# Substitutions in a nanobody designed against hemolysin expression modulating protein

The target is the bacterial hemolysin expression modulating protein.

Target sequence: MLKSPKAESNLREVYLLKFRKCSTTETLDKVFERILDKLNDEGGAINEITSLNGAYDHRRAEIYMKKIYDKIPASVWSLIPDDI

Starting nanobody, numbered sequentially along the chain: QVQLQESGGGLVQPGGSLRLSCAASGFYLKRALMSWVRQAPGEGREWVSYIVNAGDFTYYADSVKGRFTIARDNVKNTLYLLMDSLKSDDTAVYYCAREQPEFDPSVSIEGNFVWGQGTQVTVSS

The predicted pose of the binder on its target:
């Protein structure tokens, strides 16, 4: 069944704060996998998955750039290699 | 330009199998949350499967678990939905969808995705 709630900005921020404890992409990937598996087991709604994935992509960019961002600028996204 | 083109739909008997394809252009599949969404006549849209960019982790709706498999070919930049043990309740238009990189919390979840045109799957009784 398709669910169409408004995106929950607090949830994305909660995940981002969790991911900010990770300083390498290897550690980040492991934490991401663990949370995603838990959501999968609980029947995670699409809004939960999009929040998690958005926070993960954000933190990957921060680790690569070695800088904390409130919002990743478009120019920064163009600098992030596809295969890191 | 992000574009998605579904194919592989058709008419199939109950118990049959189909493989849907979604050719993606304008982005790399491995960097995006990708999903398959279906809409039966007169029904709302149902998210049947997703695959996320990290580690190819997958989700399936309970209605399709064990029967459908989402897969990604990053070399061909093509998303697949392998459908086995099809039944009449699976009859729907199937859409490929990609999460927008700049999420907008002021719009619906559907508005935060780019959609293909859909491909019809019909399971005849």

All structures and binding effects are computed predictions, and experiments might show otherwise.

## 1. R31Y + F57L + E110M

R31Y + F57L + E110M is predicted to bind more weakly than the starting design, the initial baseline. Originally, binder R31 rests against target D82, binder F57 against target E33 and L36, and binder E110 hydrogen-bonds to target S4. The candidate cannot be placed reliably, so its contacts are unknown.

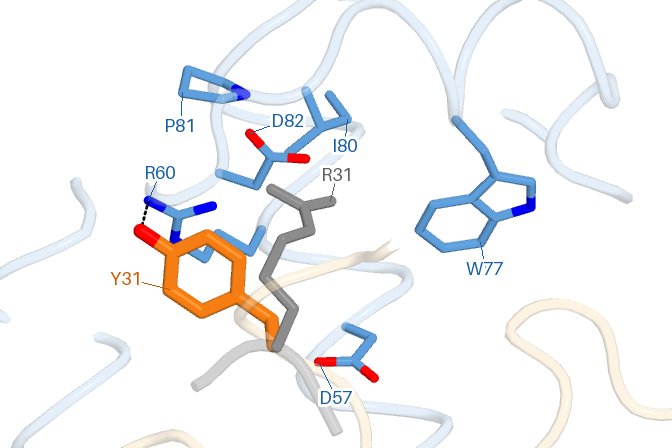
R31Y near target R60 and D82, with the old side chain gray, the new one orange and target residues blue. Dashes in these pictures mark polar contacts in a single prediction; the text counts only contacts that most of the models share.

## 2. R31M + Y59E + E110G

R31M + Y59E + E110G is expected to reduce affinity. It removes a positive charge near target R60, adds an acid where tyrosine grazed target N40, and deletes the side chain bonded to target S4. No dependable binding geometry emerges to separate these effects.

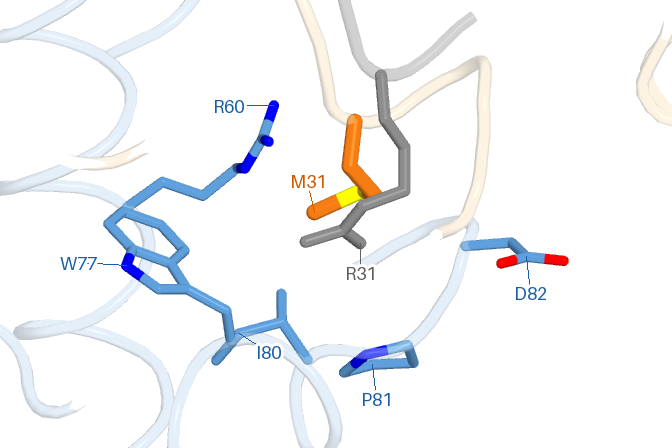
R31M near target R60, W77 and D82.

## 3. K30A + L33F + Y50F

K30A + L33F + Y50F is predicted to be harmful. In the baseline, binder K30 skims target D82, while binder L33 and Y50 together cover target I46, I49 and N53. A ring at position 33 might crowd this patch, but the candidate's placement is too uncertain to tell.

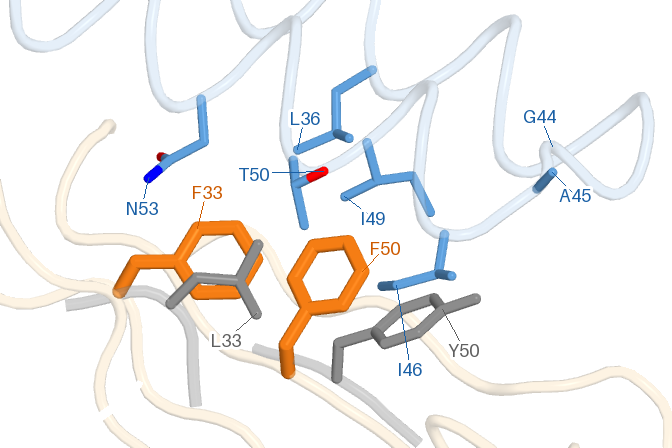
Y50F and L33F beside target I46, I49 and N53.

## 4. Y50M

Y50M is predicted to stabilize the complex greatly and becomes the baseline. Like tyrosine, this CDR2 methionine lies against target I46 and I49; its flexible, nonpolar chain probably fits the two isoleucines better than a rigid ring. Binder R31 also gains a hydrogen bond to the target D82 backbone, and binder Y59 meets target I46.

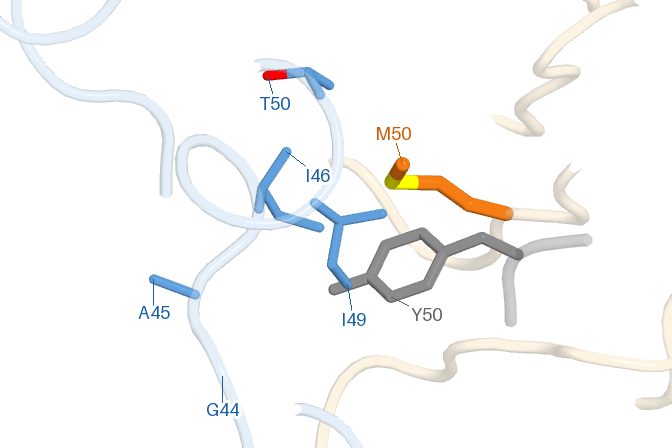
Y50M beside target I46, I49 and T50.

## 5. Y28R + M50V + E99D

Y28R + M50V + E99D is predicted to diminish binding. Position 28 leaves target D82, valine loses target I49 and scarcely reaches I46, and aspartate only brushes target T50. Shortening positions 50 and 99 plausibly loosens the fit, although neither substitution is isolated.

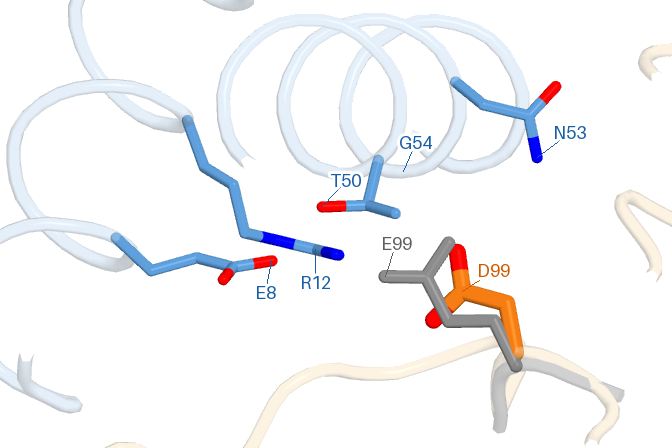
E99D near target R12, T50 and N53.

## 6. K30V + R31K

K30V + R31K is predicted to destabilize the complex. Position 30 makes no lasting contact either way. Lysine 31 stays against target D82 but lacks arginine's hydrogen bonds to the target D82 and I84 backbone, suggesting that the branched guanidinium group suits the target's tail.

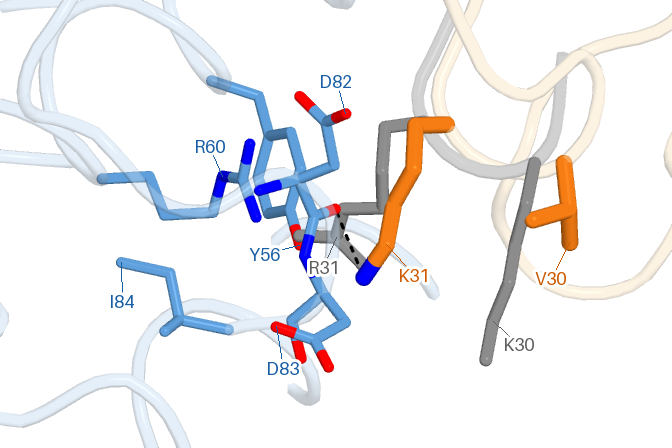
R31K and K30V near target D82, D83 and I84.

## 7. F57S

With F57S, the nanobody is predicted to bind more weakly. Phenylalanine covers target L36 and N40, which serine hardly reaches, probably leaving the leucine exposed. Binder R31 also loses its hold on target I84.

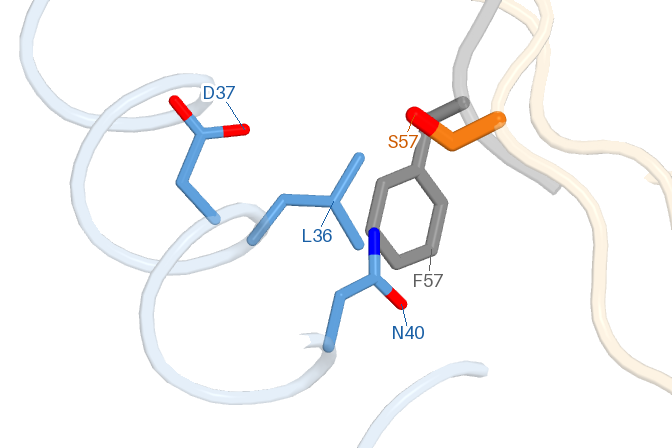
F57S beside target L36, D37 and N40.

## 8. L33Q + N53Y

L33Q + N53Y is expected to reduce affinity sharply. Glutamine gives up leucine's close fit against target N53, and tyrosine, like the asparagine it replaces, makes only glancing contacts around target Y56. Binder R31 and E99 lose target I84 and T50, respectively, so the disturbance appears to spread.

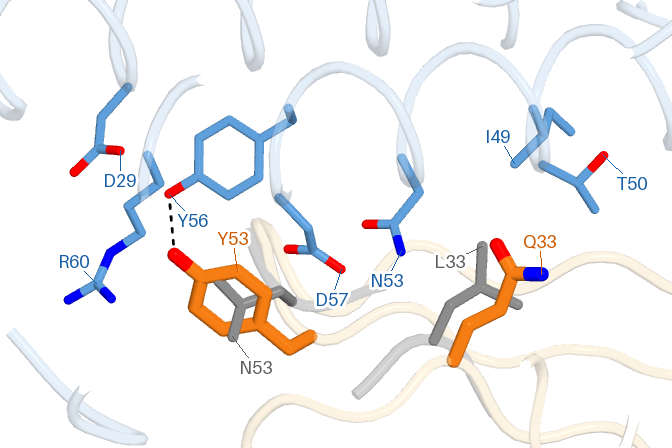
N53Y and L33Q near target N53, Y56 and D57.

## 9. E99L + I109L

E99L + I109L is predicted to boost binding, and both CDR3 substitutions join the baseline. Leucine 99 keeps target T50 and adds target N53, while position 109 moves from target L2 and E8 onto T50. Nonpolar side chains may cover this threonine at less cost than a carboxylate, which must shed water.

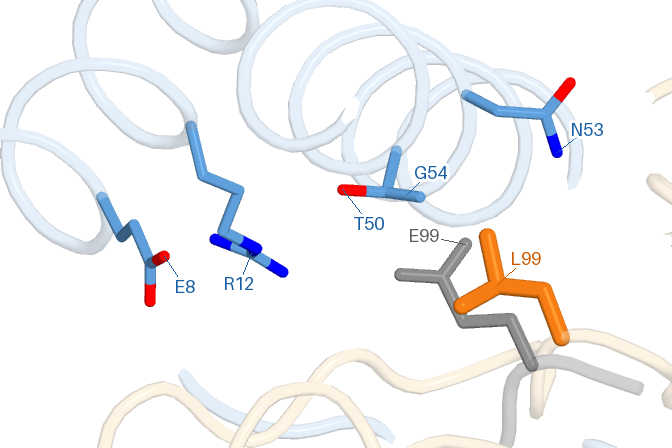
E99L beside target T50, N53 and G54.

## 10. E102M + F113T

E102M + F113T is predicted to be very harmful. Binder E102 forms a salt bridge with target R12 and a hydrogen bond with target H58, polar interactions that methionine is ill suited to replace. Threonine removes the ring lying on target T50. The candidate has no trustworthy modelled orientation, and either loss could contribute.

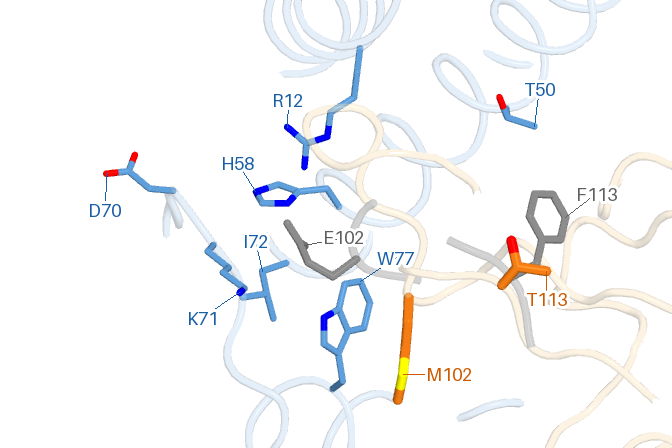
E102M and F113T laid onto the baseline's pose, near target R12, T50 and H58.

## 11. A54K + V107P

A54K + V107P is predicted to destabilize the complex. Position 54 keeps target F32 and trades contact with target E33 for a salt bridge to D29, while position 107 stays off the interface. These contacts do not explain the decline.

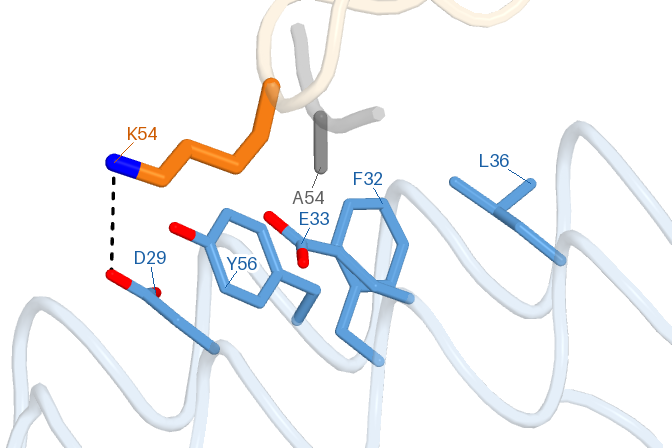
A54K near target D29, F32 and E33.

## 12. Y28K + G55R + F57Y

Y28K + G55R + F57Y is expected to enhance affinity and becomes the baseline. Lysine 28 stays on target D82, adding a hydrogen bond through its own backbone. Arginine 55 forms a salt bridge with target E33, which glycine only grazed. Tyrosine 57 retains target L36 and hydrogen-bonds to target D37. All three plausibly help engage these acids, but their shares are unresolved.

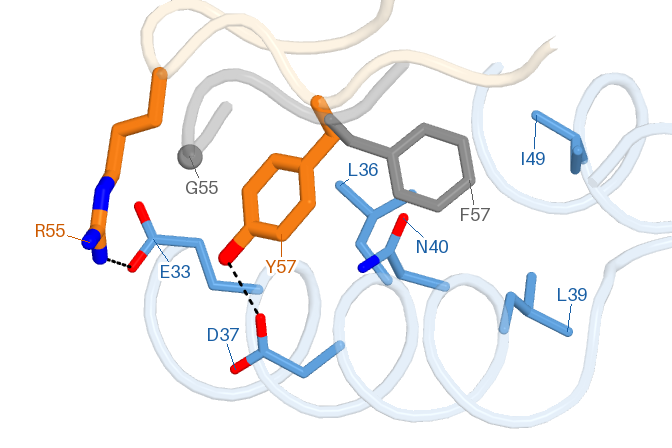
F57Y and G55R beside target E33, L36 and D37.

## 13. T58R

T58R is predicted to be harmless but brings no clear gain, so it is not kept. Both side chains merely skim target N40, suggesting a peripheral position.

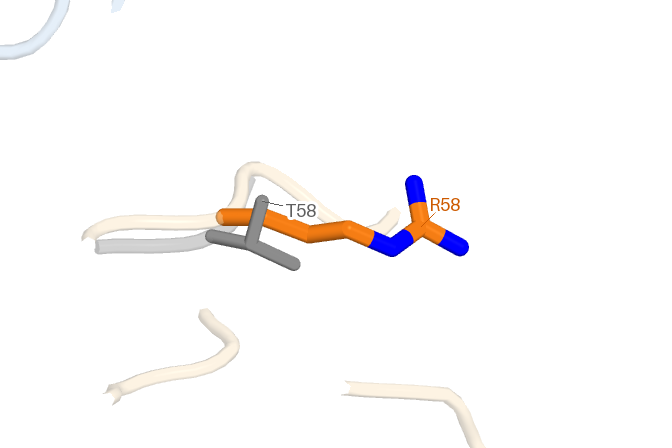
T58R, with no target residue close enough to be drawn.

## 14. F103W

F103W is predicted to diminish binding. Tryptophan preserves phenylalanine's contacts with target R12 and T50 and adds S51. The contacts offer no clear cause, though the larger ring may fit less comfortably.

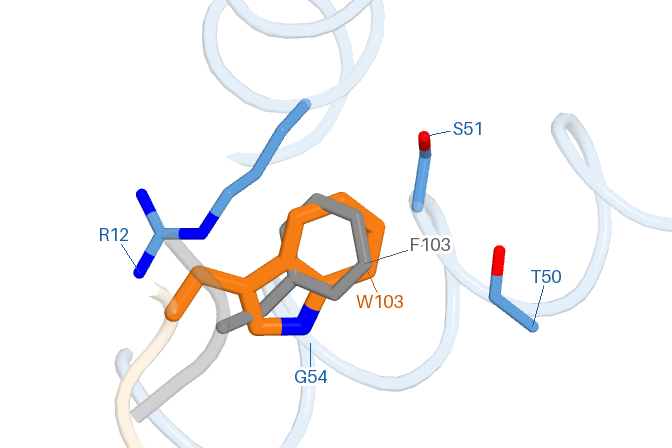
F103W beside target R12, T50 and S51.

## 15. R31K + Y57V + L99V

R31K + Y57V + L99V is predicted to bind far more weakly. Lysine keeps the hydrogen bond to the target backbone at I84 but not at D82. Valine 57 retains target L36 while losing E33 and D37, and valine 99 loses target N53 and scarcely reaches T50. Losses in all three loops probably add up.

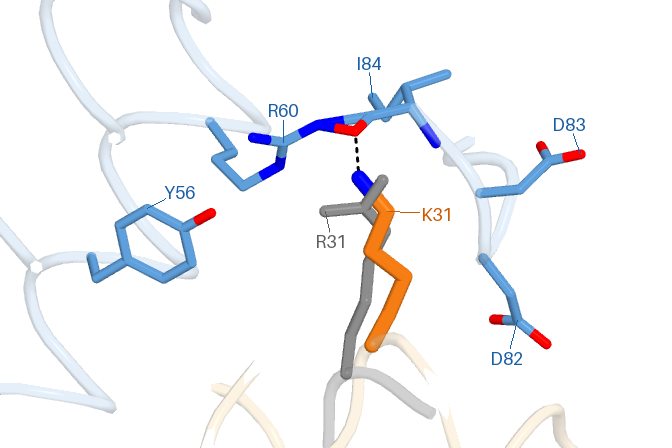
R31K near target R60, D82 and I84.

## 16. N53G + R55D + F103W

N53G + R55D + F103W is expected to reduce affinity. Glycine surrenders close contact with target F32 and L36, and aspartate replaces the salt bridge to target E33 with likely repulsion. Tryptophan, already unfavorable alone, shifts from target T50 toward E8 and S9.

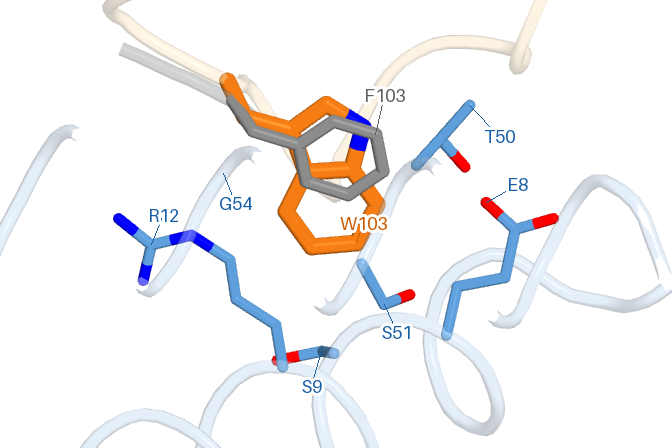
F103W near target E8, S9, R12 and T50.

## 17. R31F + E102R + F113I

R31F + E102R + F113I is predicted to destabilize the complex severely. Phenylalanine cannot reproduce arginine's hydrogen bonds to the target's tail, position 102 loses target R12 and H58, and isoleucine leaves target T50. The nanobody shifts on the target, perhaps partly because the reversed charge at 102 is unwelcome near target R12 and K71.

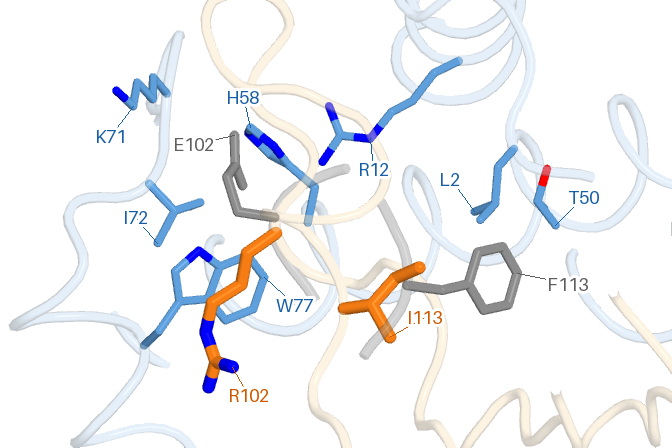
E102R and F113I near target R12, T50, H58 and W77.

## 18. F27D + R31K + R55F

F27D + R31K + R55F is predicted to be harmful. Aspartate brings a negative charge near target D82, and lysine exchanges the hydrogen bond to that residue's backbone for a salt bridge with target D29. Phenylalanine 55 spreads over target F32, L36 and Y56 but forfeits the salt bridge to E33, while binder Y57 loses target D37. The new contacts apparently fail to compensate.

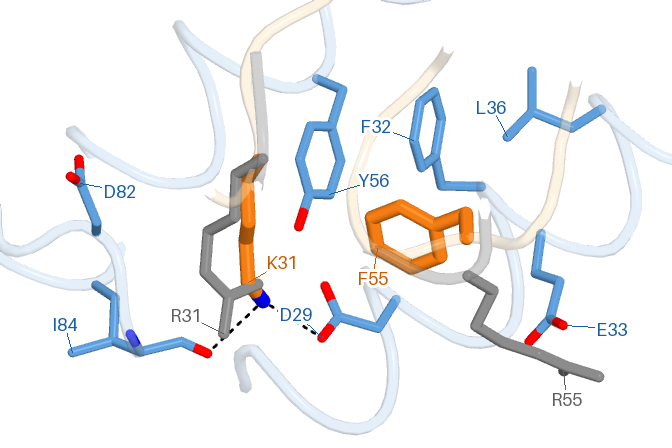
R31K and R55F near target D29, E33, D82 and I84.

## 19. E102S

E102S is predicted to diminish binding. Serine keeps target W77 but loses the salt bridge to R12, the hydrogen bond to H58 and contact with K71. This single substitution supports the inference that glutamate's charge and reach matter here.

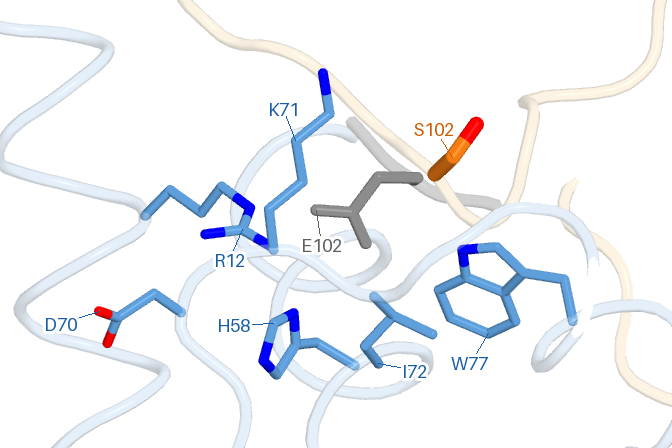
E102S near target R12, H58, K71 and W77.

## The best design and what the predictions favor

The best design is candidate 12, which carries Y28K + Y50M + G55R + F57Y + E99L + I109L. It is predicted to bind far more tightly than the start, with a confidently modelled interface.

Final sequence: QVQLQESGGGLVQPGGSLRLSCAASGFKLKRALMSWVRQAPGEGREWVSMIVNARDYTYYADSVKGRFTIARDNVKNTLYLLMDSLKSDDTAVYYCARLQPEFDPSVSLEGNFVWGQGTQVTVSS

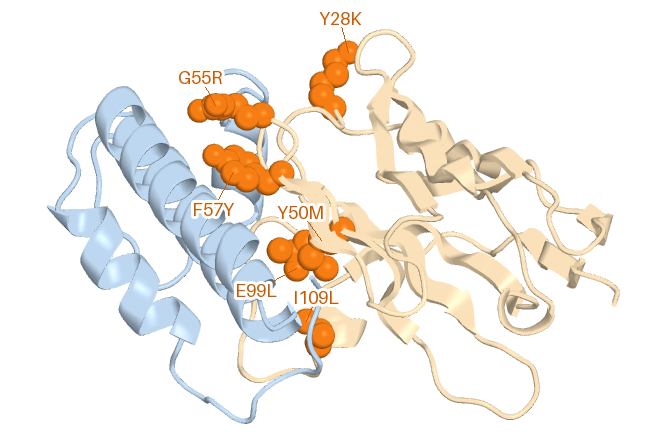
The final complex, with the target pale blue, the binder pale orange and side chains that differ from the start as orange spheres.

The predictions favor nonpolar cover over target I46, I49 and T50, supplied by binder L33, W47, M50, L99, F103, L109 and F113. Methionine at 50 has the clearest individual support. Extra bulk is no guarantee, since phenylalanine outperforms tryptophan at 103.

Around this core, they favor matched polar groups: glutamate at 102 for target R12 and H58, arginine at 31 for the backbone of the target's tail, and arginine at 55 for target E33. Position 57 suits an aromatic ring over target L36, with tyrosine also reaching target D37. The preferences at 31 and 55, and for tyrosine at 57, rest on combined substitutions and are less certain.

The predictions argue against replacing residues 57 or 102 with a small serine. More tentatively, they disfavor shortening 50 or 99, making 33 polar, removing the ring at 113, and placing acids beside target E33 or D82.